Q: The target is a LysR domain-containing putative transcriptional regulator from Enterobacteriaceae: MINSNRPIINLDLELLRTFVAVADRKTFSAAAETICRTQSAVSQQMQRLEQLVGKELFIRHGCNKLLTEYGFQLLRYARKILDFNDEACQTLIFNHCTSLGIAQKIVSCKSTKLSPW

The starting binder is a nanobody: QVQLVESGGGLVQAGGSLRLACIASGRTLDGLEIAWFRQAPGKEREFVAAIIWFDGTTYYGESVKGRFTISRDNAKNTVYLQMNRLKPEDTAVYFCAAARIIIDGGYRPSDYDFWGQGTQVTVSS

Predicted structure:
Amino acid sequence: MINSNRPIINLDLELLRTFVAVADRKTFSAAAETICRTQSAVSQQMQRLEQLVGKELFIRHGCNKLLTEYGFQLLRYARKILDFNDEACQTLIFNHCTSLGIAQKIVSCKSTKLSPW
Amino acid sequence: QVQLVESGGGLVQAGGSLRLACIASGRTLDGLEIAWFRQAPGKEREFVAAIIWFDGTTYYGESVKGRFTISRDNAKNTVYLQMNRLKPEDTAVYFCAAARIIIDGGYRPSDYDFWGQGTQVTVSS
């Protein structure tokens, strides 16, 4: 049997963070506030994520959107991927004397400071 | 298909407490949120509280914040509503309901796909 060659798909971490923010904040507008973007940008990111994975993550139901079963499964993986990314940043970029509060700062990763390499 | 059965209703004096239970069966609750609604005589069903099953995140209606606590027991497939400092205006039929996780929406009865039969709570003054 010949090995099947699957394309490599890289899930964009920024898209995953937006997706998790939407799920956590329960609205696109509240997610936008959390990540400092417009609601329009959040909507475009969710469309791009759906295109990347080839599945609907949200479905309209009356006046609401519901998280689809695939959306729920992706959410579980997204949390794990982001947690692992943030753990790596904590370990490799920031020191080990950190409190739980410093771990949250690492999760934001928004510094504009130049590294002294 | 999920089936929901409420219990724990009854008559209680103002200031008292009751604990409602909603036992779920028929499928895994992962990916669902479970809610309590209530309907007083002559009124529309009102959102009381909700819990997202897989991570335990909770939401409360404004009129019950600080007095009611929603919780879950994974082993028993059960959602509880602990109701403290009960008032006569809490008198209603309390319904357990379930839906897929709601995004960009309100907690309205039309958003929930599965419903229990309801349990009566009466708070006497």
């Amino acid at each position: 049997m010949i090995n099947s060659n699957r394309p490599i798909i890289n899930l964009d971490l920024e898209l995953l963070r937006t997706f998790v923010a939407v799920a956590d904040r329960k609205t696109f507008s509240a997610a936008a506030e959390t990540i400092c973007r417009t609601q329009s940008a959040v909507s475009q990111q969710m469309q791009r994520l759906e295109q990347l994975v080839g599945k609907e993550l949200f479905i309209r139901h009356g006046c609401n959107k519901l998280l689809t079963e695939y959306g729920f499964q992706l959410l579980r993986y997204a949390r794990k991927i982001l947690d692992f990314n943030d753990e790596a940043c904590q370990t490799l970029i920031f020191n080990h004397c950190t409190s739980l509060g410093i771990a949250q700062k690492i999760v934001s990763c928004k510094s504009t400071k130049l590294s002294p390499w | 298909q999920v089936q929901l059965v409420e219990s724990g209703g009854g008559l209680v004096q103002a200031g008292g407490s009751l604990r409602l239970a909603c036992i779920a069966s028929g499928r895994t609750l992962d990916g669902l949120e479970i809610a309590w609604f209530r309907q007083a005589p002559g009124k529309e069903r009102e959102f009381v509280a909700a819990i997202i099953w897989f991570d335990g995140t909770t939401y409360y209606g404004e009129s019950v914040k600080g007095r009611f606590t929603i919780s879950r027991d994974n082993a028993k497939n059960t959602v509880y509503l602990q109701m403290n400092r009960l008032k006569p205006e809490d008198t209603a039929v309390y319904f357990c309901a379930a839906a897929r996780i709601i995004i960009d929406g309100g907690y309205r009865p039309s958003d929930y796909d599965f419903w229990g039969q309801g349990t009566q709570v009466t708070v006497s003054s």

Where is the site?

A: It spans target helices carrying V22, F28, E69, F72, R76 and R79, strands carrying F58, H61 and N64 through L67, and loop residues including K26 and T27. Numbering is sequential along each chain, with no antibody scheme. All structures and changes in binding here are computed rather than measured.

Q: What does G31W in the binder's CDR1 do?

A: It is predicted to be harmless, but brings no gain and is not kept. The starting nanobody has no reliable placement on the target, and adding a large aromatic side chain here does not give it one.

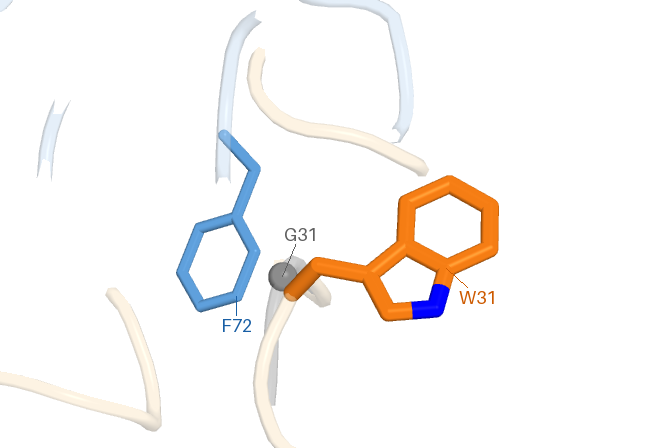
G31W is shown with target F72, with the old side chain in gray, the new one in orange and the target in blue. Throughout, dashed lines are the polar contacts of just the one model drawn; only those that persist from model to model count as bonds in the text.

Q: And I102T, in CDR3?

A: That design ranks worse. Threonine is smaller and more polar than isoleucine, but neither version docks reliably, so contacts cannot explain the drop.

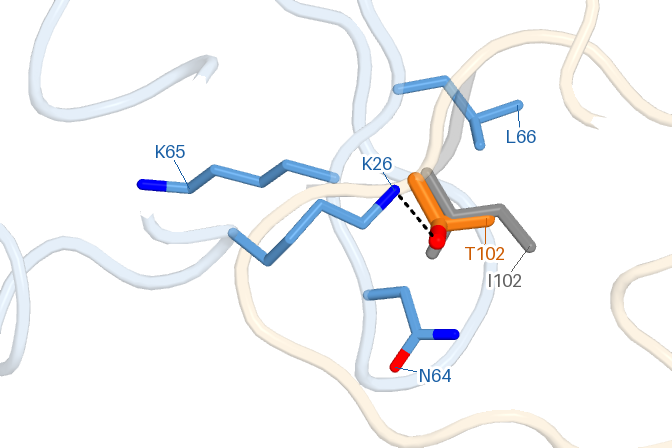
I102T is shown with target K26, N64, K65 and L66.

Q: What about E33Q+I102Y, in CDR1 and CDR3?

A: The pair is predicted to be harmful, so the start remains the parent sequence. It removes a negative charge and adds an aromatic ring. The placement is still uncertain, and neither mutation can be singled out.

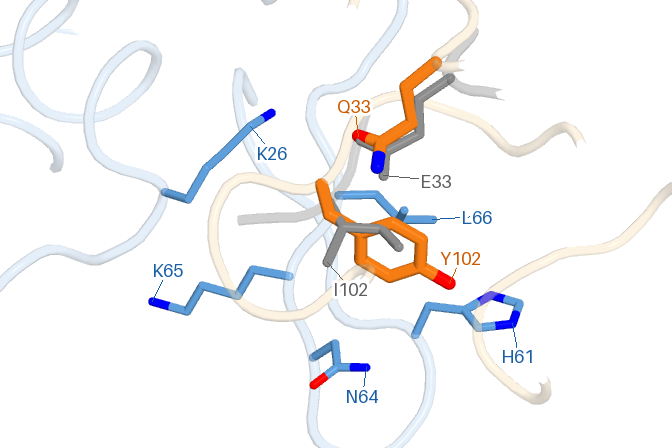
E33Q+I102Y is shown with target K26, H61, N64, K65 and L66.

Q: How does D55T in CDR2 fare?

A: It ranks better and becomes the parent sequence. The nanobody now takes a well-defined position, with its T55 against target R79. Aspartate might seem the natural partner for arginine, but threonine's methyl group may suit the nonpolar stretch of that side chain.

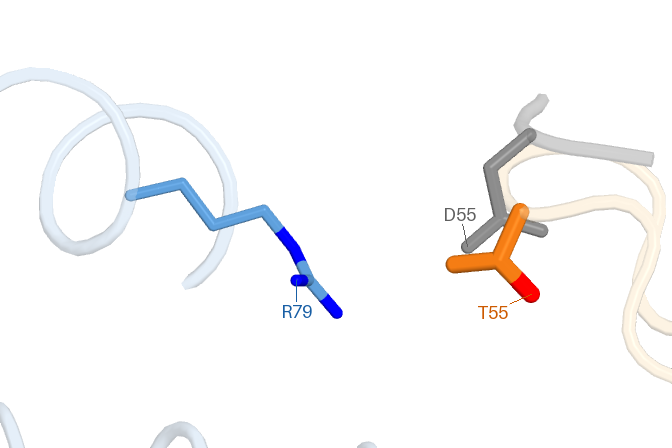
D55T is shown with target R79.

Q: What happens with R100L+I101V in CDR3?

A: The design ranks about level with the parent sequence, which stays. Binder L100 keeps arginine's contact with target L66 and adds target E69, which also gains a salt bridge to binder R27. Binder V101, like isoleucine, rests against target L67 and shares a backbone hydrogen bond with it.

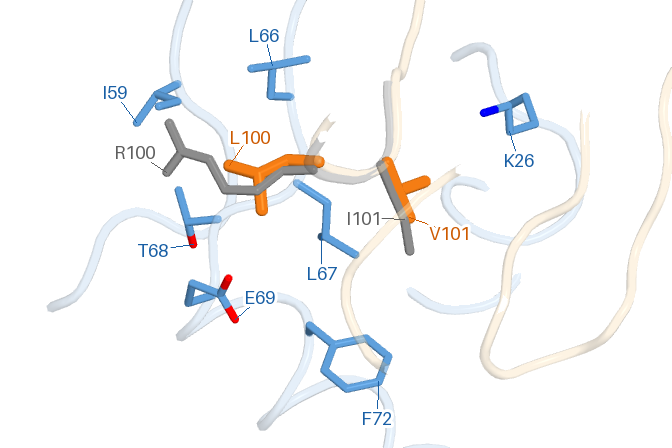
R100L+I101V is shown with target residues including L66, L67, E69 and F72.

Q: And I101V alone?

A: It ranks far lower and is dropped. Binder I101 holds target L67 through both packing and a backbone bond, whereas with valine the complex is no longer well defined. One methyl group seems to matter greatly, although its loss is tolerated alongside R100L.

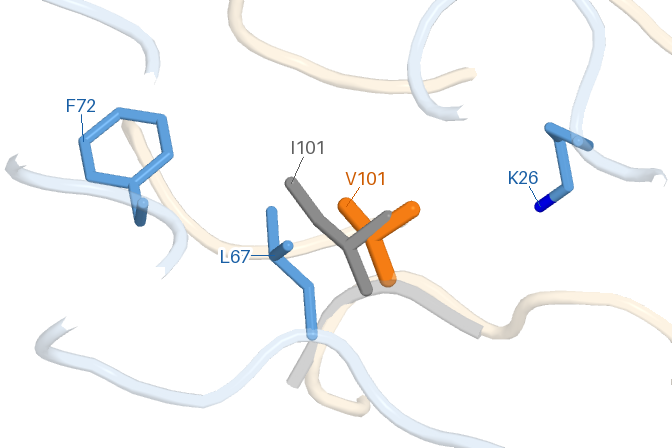
I101V is shown with target K26, L67 and F72.

Q: What about D104E+S110Q, also in CDR3?

A: This is predicted to be harmless, and the parent sequence is unchanged. Binder E104 retains aspartate's hydrogen bonds to the backbone of target K26 and F28 and its packing against T27 and F28. The salt bridge to target K65 gives way to simple packing, suggesting that this charge pair is dispensable. Binder position 110 makes no lasting contact either way.

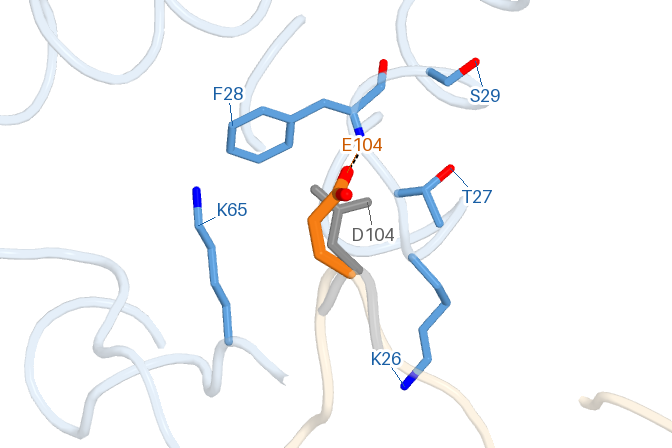
D104E is shown with target K26, T27, F28, S29 and K65.

Q: What does R100L do by itself?

A: It ranks higher and is carried forward. Leucine again touches target L66 and E69, where arginine reaches only L66. Binder R27 gains its salt bridge to target E69, and binder D113 a hydrogen bond to target H61. Leucine plausibly fits the nonpolar surface better while leaving E69 accessible to R27. That benefit may be what offsets I101V in the earlier pair.

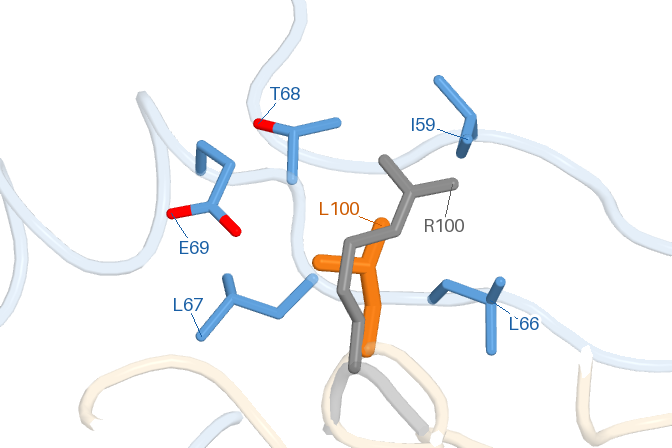
R100L is shown with target I59, L66, L67, T68 and E69.

Q: How about L100I+Y107V in the same loop?

A: The pair is predicted to be very harmful and is discarded. In the parent sequence, L100 lies against target L66 and E69, and Y107 grazes target K26; afterwards the nanobody cannot be placed reliably. Both new side chains branch next to the backbone and might distort CDR3, but either mutation could be responsible.

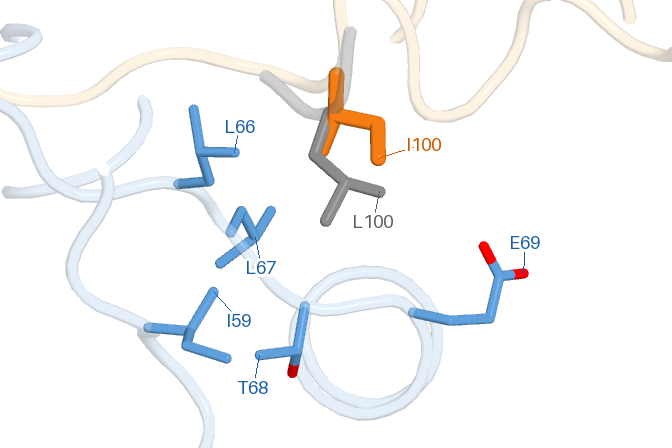
L100I is shown with target I59, L66, L67, T68 and E69.

Q: And I103A?

A: It ranks far worse, so isoleucine stays. Binder I103 sits among target V22, K26, F28, F58 and K65, and pairs its backbone with that of K65. With alanine, no dependable binding arrangement remains. A lone methyl group probably cannot fill this pocket of hydrophobic side chains and lysine stems.

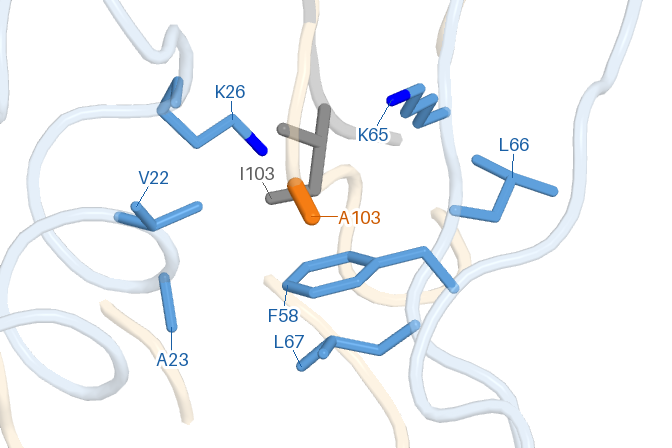
I103A is shown with target residues including V22, K26, F58 and K65.

Q: What does Y59T in CDR2 do?

A: The ranking hardly moves, and the mutation is not kept. The tyrosine only brushes target K26, and threonine makes no lasting contact. Elsewhere, binder G106 gains a backbone hydrogen bond to target N64 and binder D111 packs against that residue, without a net benefit. The ring at 59 appears unnecessary.

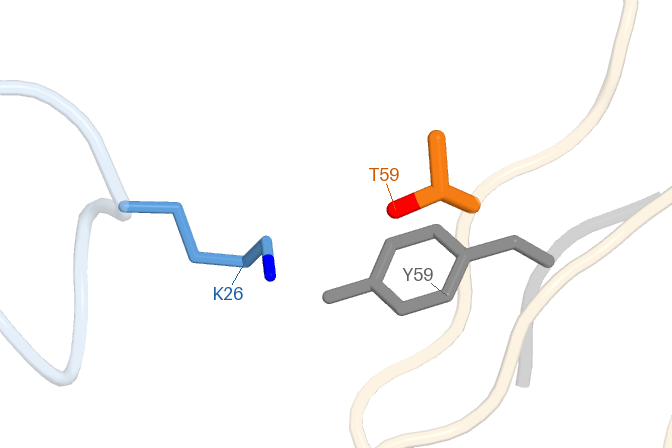
Y59T is shown with target K26.

Q: What about I52V+F54Y, also in CDR2?

A: This design ranks better and becomes the parent sequence. Binder position 52 skims target K26 before and after, and tyrosine at 54 lies against target F72 and R76 just as phenylalanine does. An aromatic ring suits both neighbors. The bond from binder G106 to target N64 appears again, but it also accompanies the neutral Y59T, so the contacts do not clearly explain the gain or assign it to either mutation.

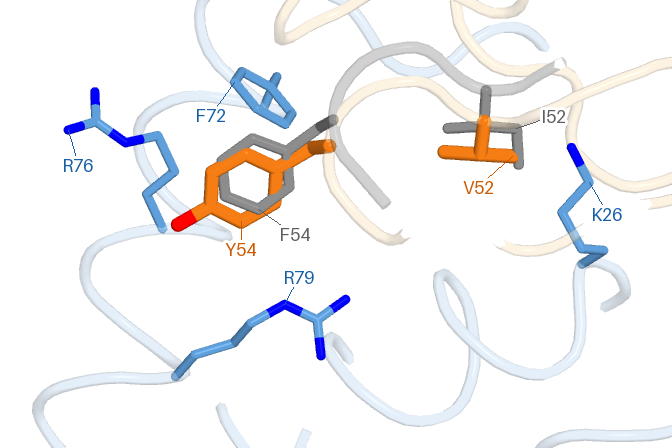
I52V+F54Y is shown with target K26, F72, R76 and R79.

Q: How does Y59D+A99G, in CDR2 and CDR3, compare?

A: It is predicted to be helpful, and both mutations are kept. Binder Y59, which by now rests against target K26, loses that contact as aspartate, and position 99 has no stable contact in either form. Elsewhere, binder V52 settles against target K26, binder I103 gains packing with target V22, and binder D111 hydrogen bonds to target H61, while binder I101 loses target F72. Glycine may let CDR3 adjust, or the negative charge may suit the nearby K26; the two effects are not separated.

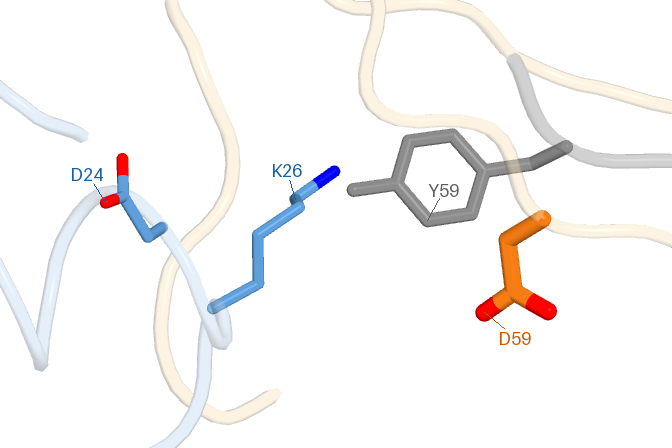
Y59D is shown with target D24 and K26.

Q: And Y54T+D104Y?

A: That ranks far lower than the parent sequence and is set aside. Threonine at binder position 54 keeps target F72 but loses R76. Tyrosine at 104 keeps target K26 and T27 and adds packing and a backbone bond with K65, but gives up aspartate's packing and hydrogen bond with F28. Binder I103 gains target L67 while losing V22 and K26, and binder V52 also loses K26. The bulky ring may displace CDR3, though the smaller residue at 54 could contribute too.

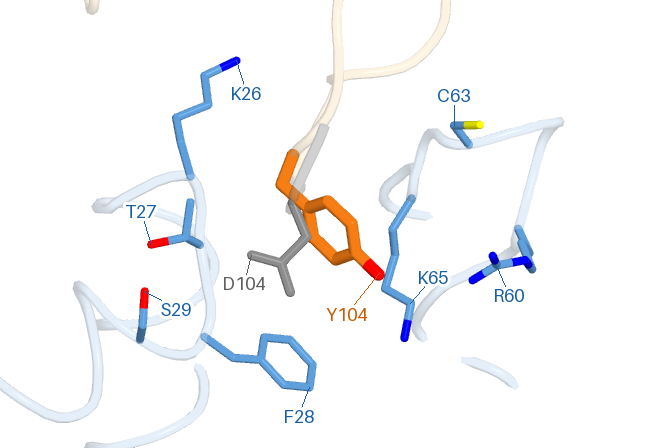
D104Y is shown with target residues including K26, T27, F28 and K65.

Q: What about L32N+Y54Q, in CDR1 and CDR2?

A: It is predicted to be harmful and is not adopted. Asparagine at binder position 32 loses leucine's faint contact with target E69, and glutamine at 54 retains target F72 but not R76. Both designs without a ring at 54 thus lose R76 and rank lower, which suggests the ring is useful, although each carries a second mutation.

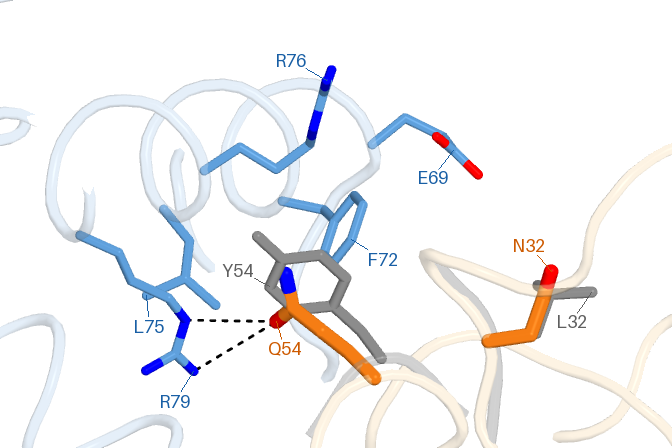
L32N+Y54Q is shown with target E69, F72, L75, R76 and R79.

Q: Which design ranks highest overall?

A: The one carrying I52V+F54Y+D55T+Y59D+A99G+R100L. It ranks far better than the start, and its interface is predicted with confidence. Its sequence is: QVQLVESGGGLVQAGGSLRLACIASGRTLDGLEIAWFRQAPGKEREFVAAIVWYTGTTDYGESVKGRFTISRDNAKNTVYLQMNRLKPEDTAVYFCAAGLIIIDGGYRPSDYDFWGQGTQVTVSS

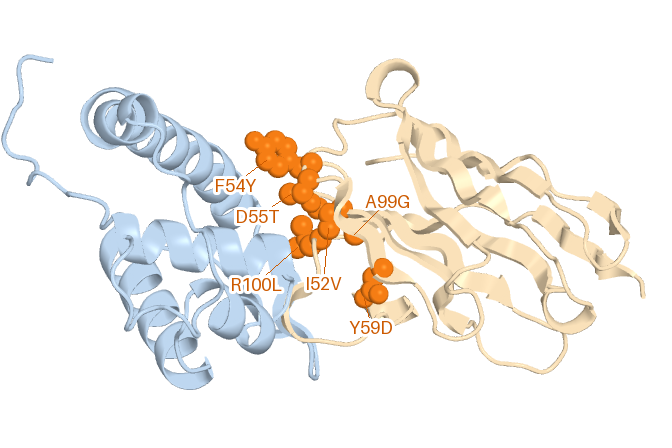
The final complex is shown with the target in pale blue, the binder in pale orange and the side chains that differ from the start as orange spheres.

Q: What does this target want from a binder?

A: The predictions favor a hydrophobic CDR3 stretch laid along the target's strand. Binder L100 covers target L66 and E69, binder I102 meets target N64 and L66, and binder I101 and I103 pair their backbones with target L67 and K65. I103 also fills the pocket by target V22, F28 and F58. At binder position 104, aspartate or glutamate bonds to the backbone of target F28, and further along, binder G106 and D111 bond to target N64.

Around that core, they favor an aromatic ring at binder position 54 against target F72 and R76, with salt bridges from binder R27 to target E69 and binder E33 to target K26. Threonine is preferred to aspartate at 55, although its contact with target R79 does not persist in the final interface. Binder position 59 can do without a ring.

They disfavor shrinking I103, shortening I101 while arginine occupies 100, and making L100I and Y107V together. Less certainly, since the evidence comes from paired mutations, they also argue against a bulky ring at 104 or a nonaromatic polar side chain at 54.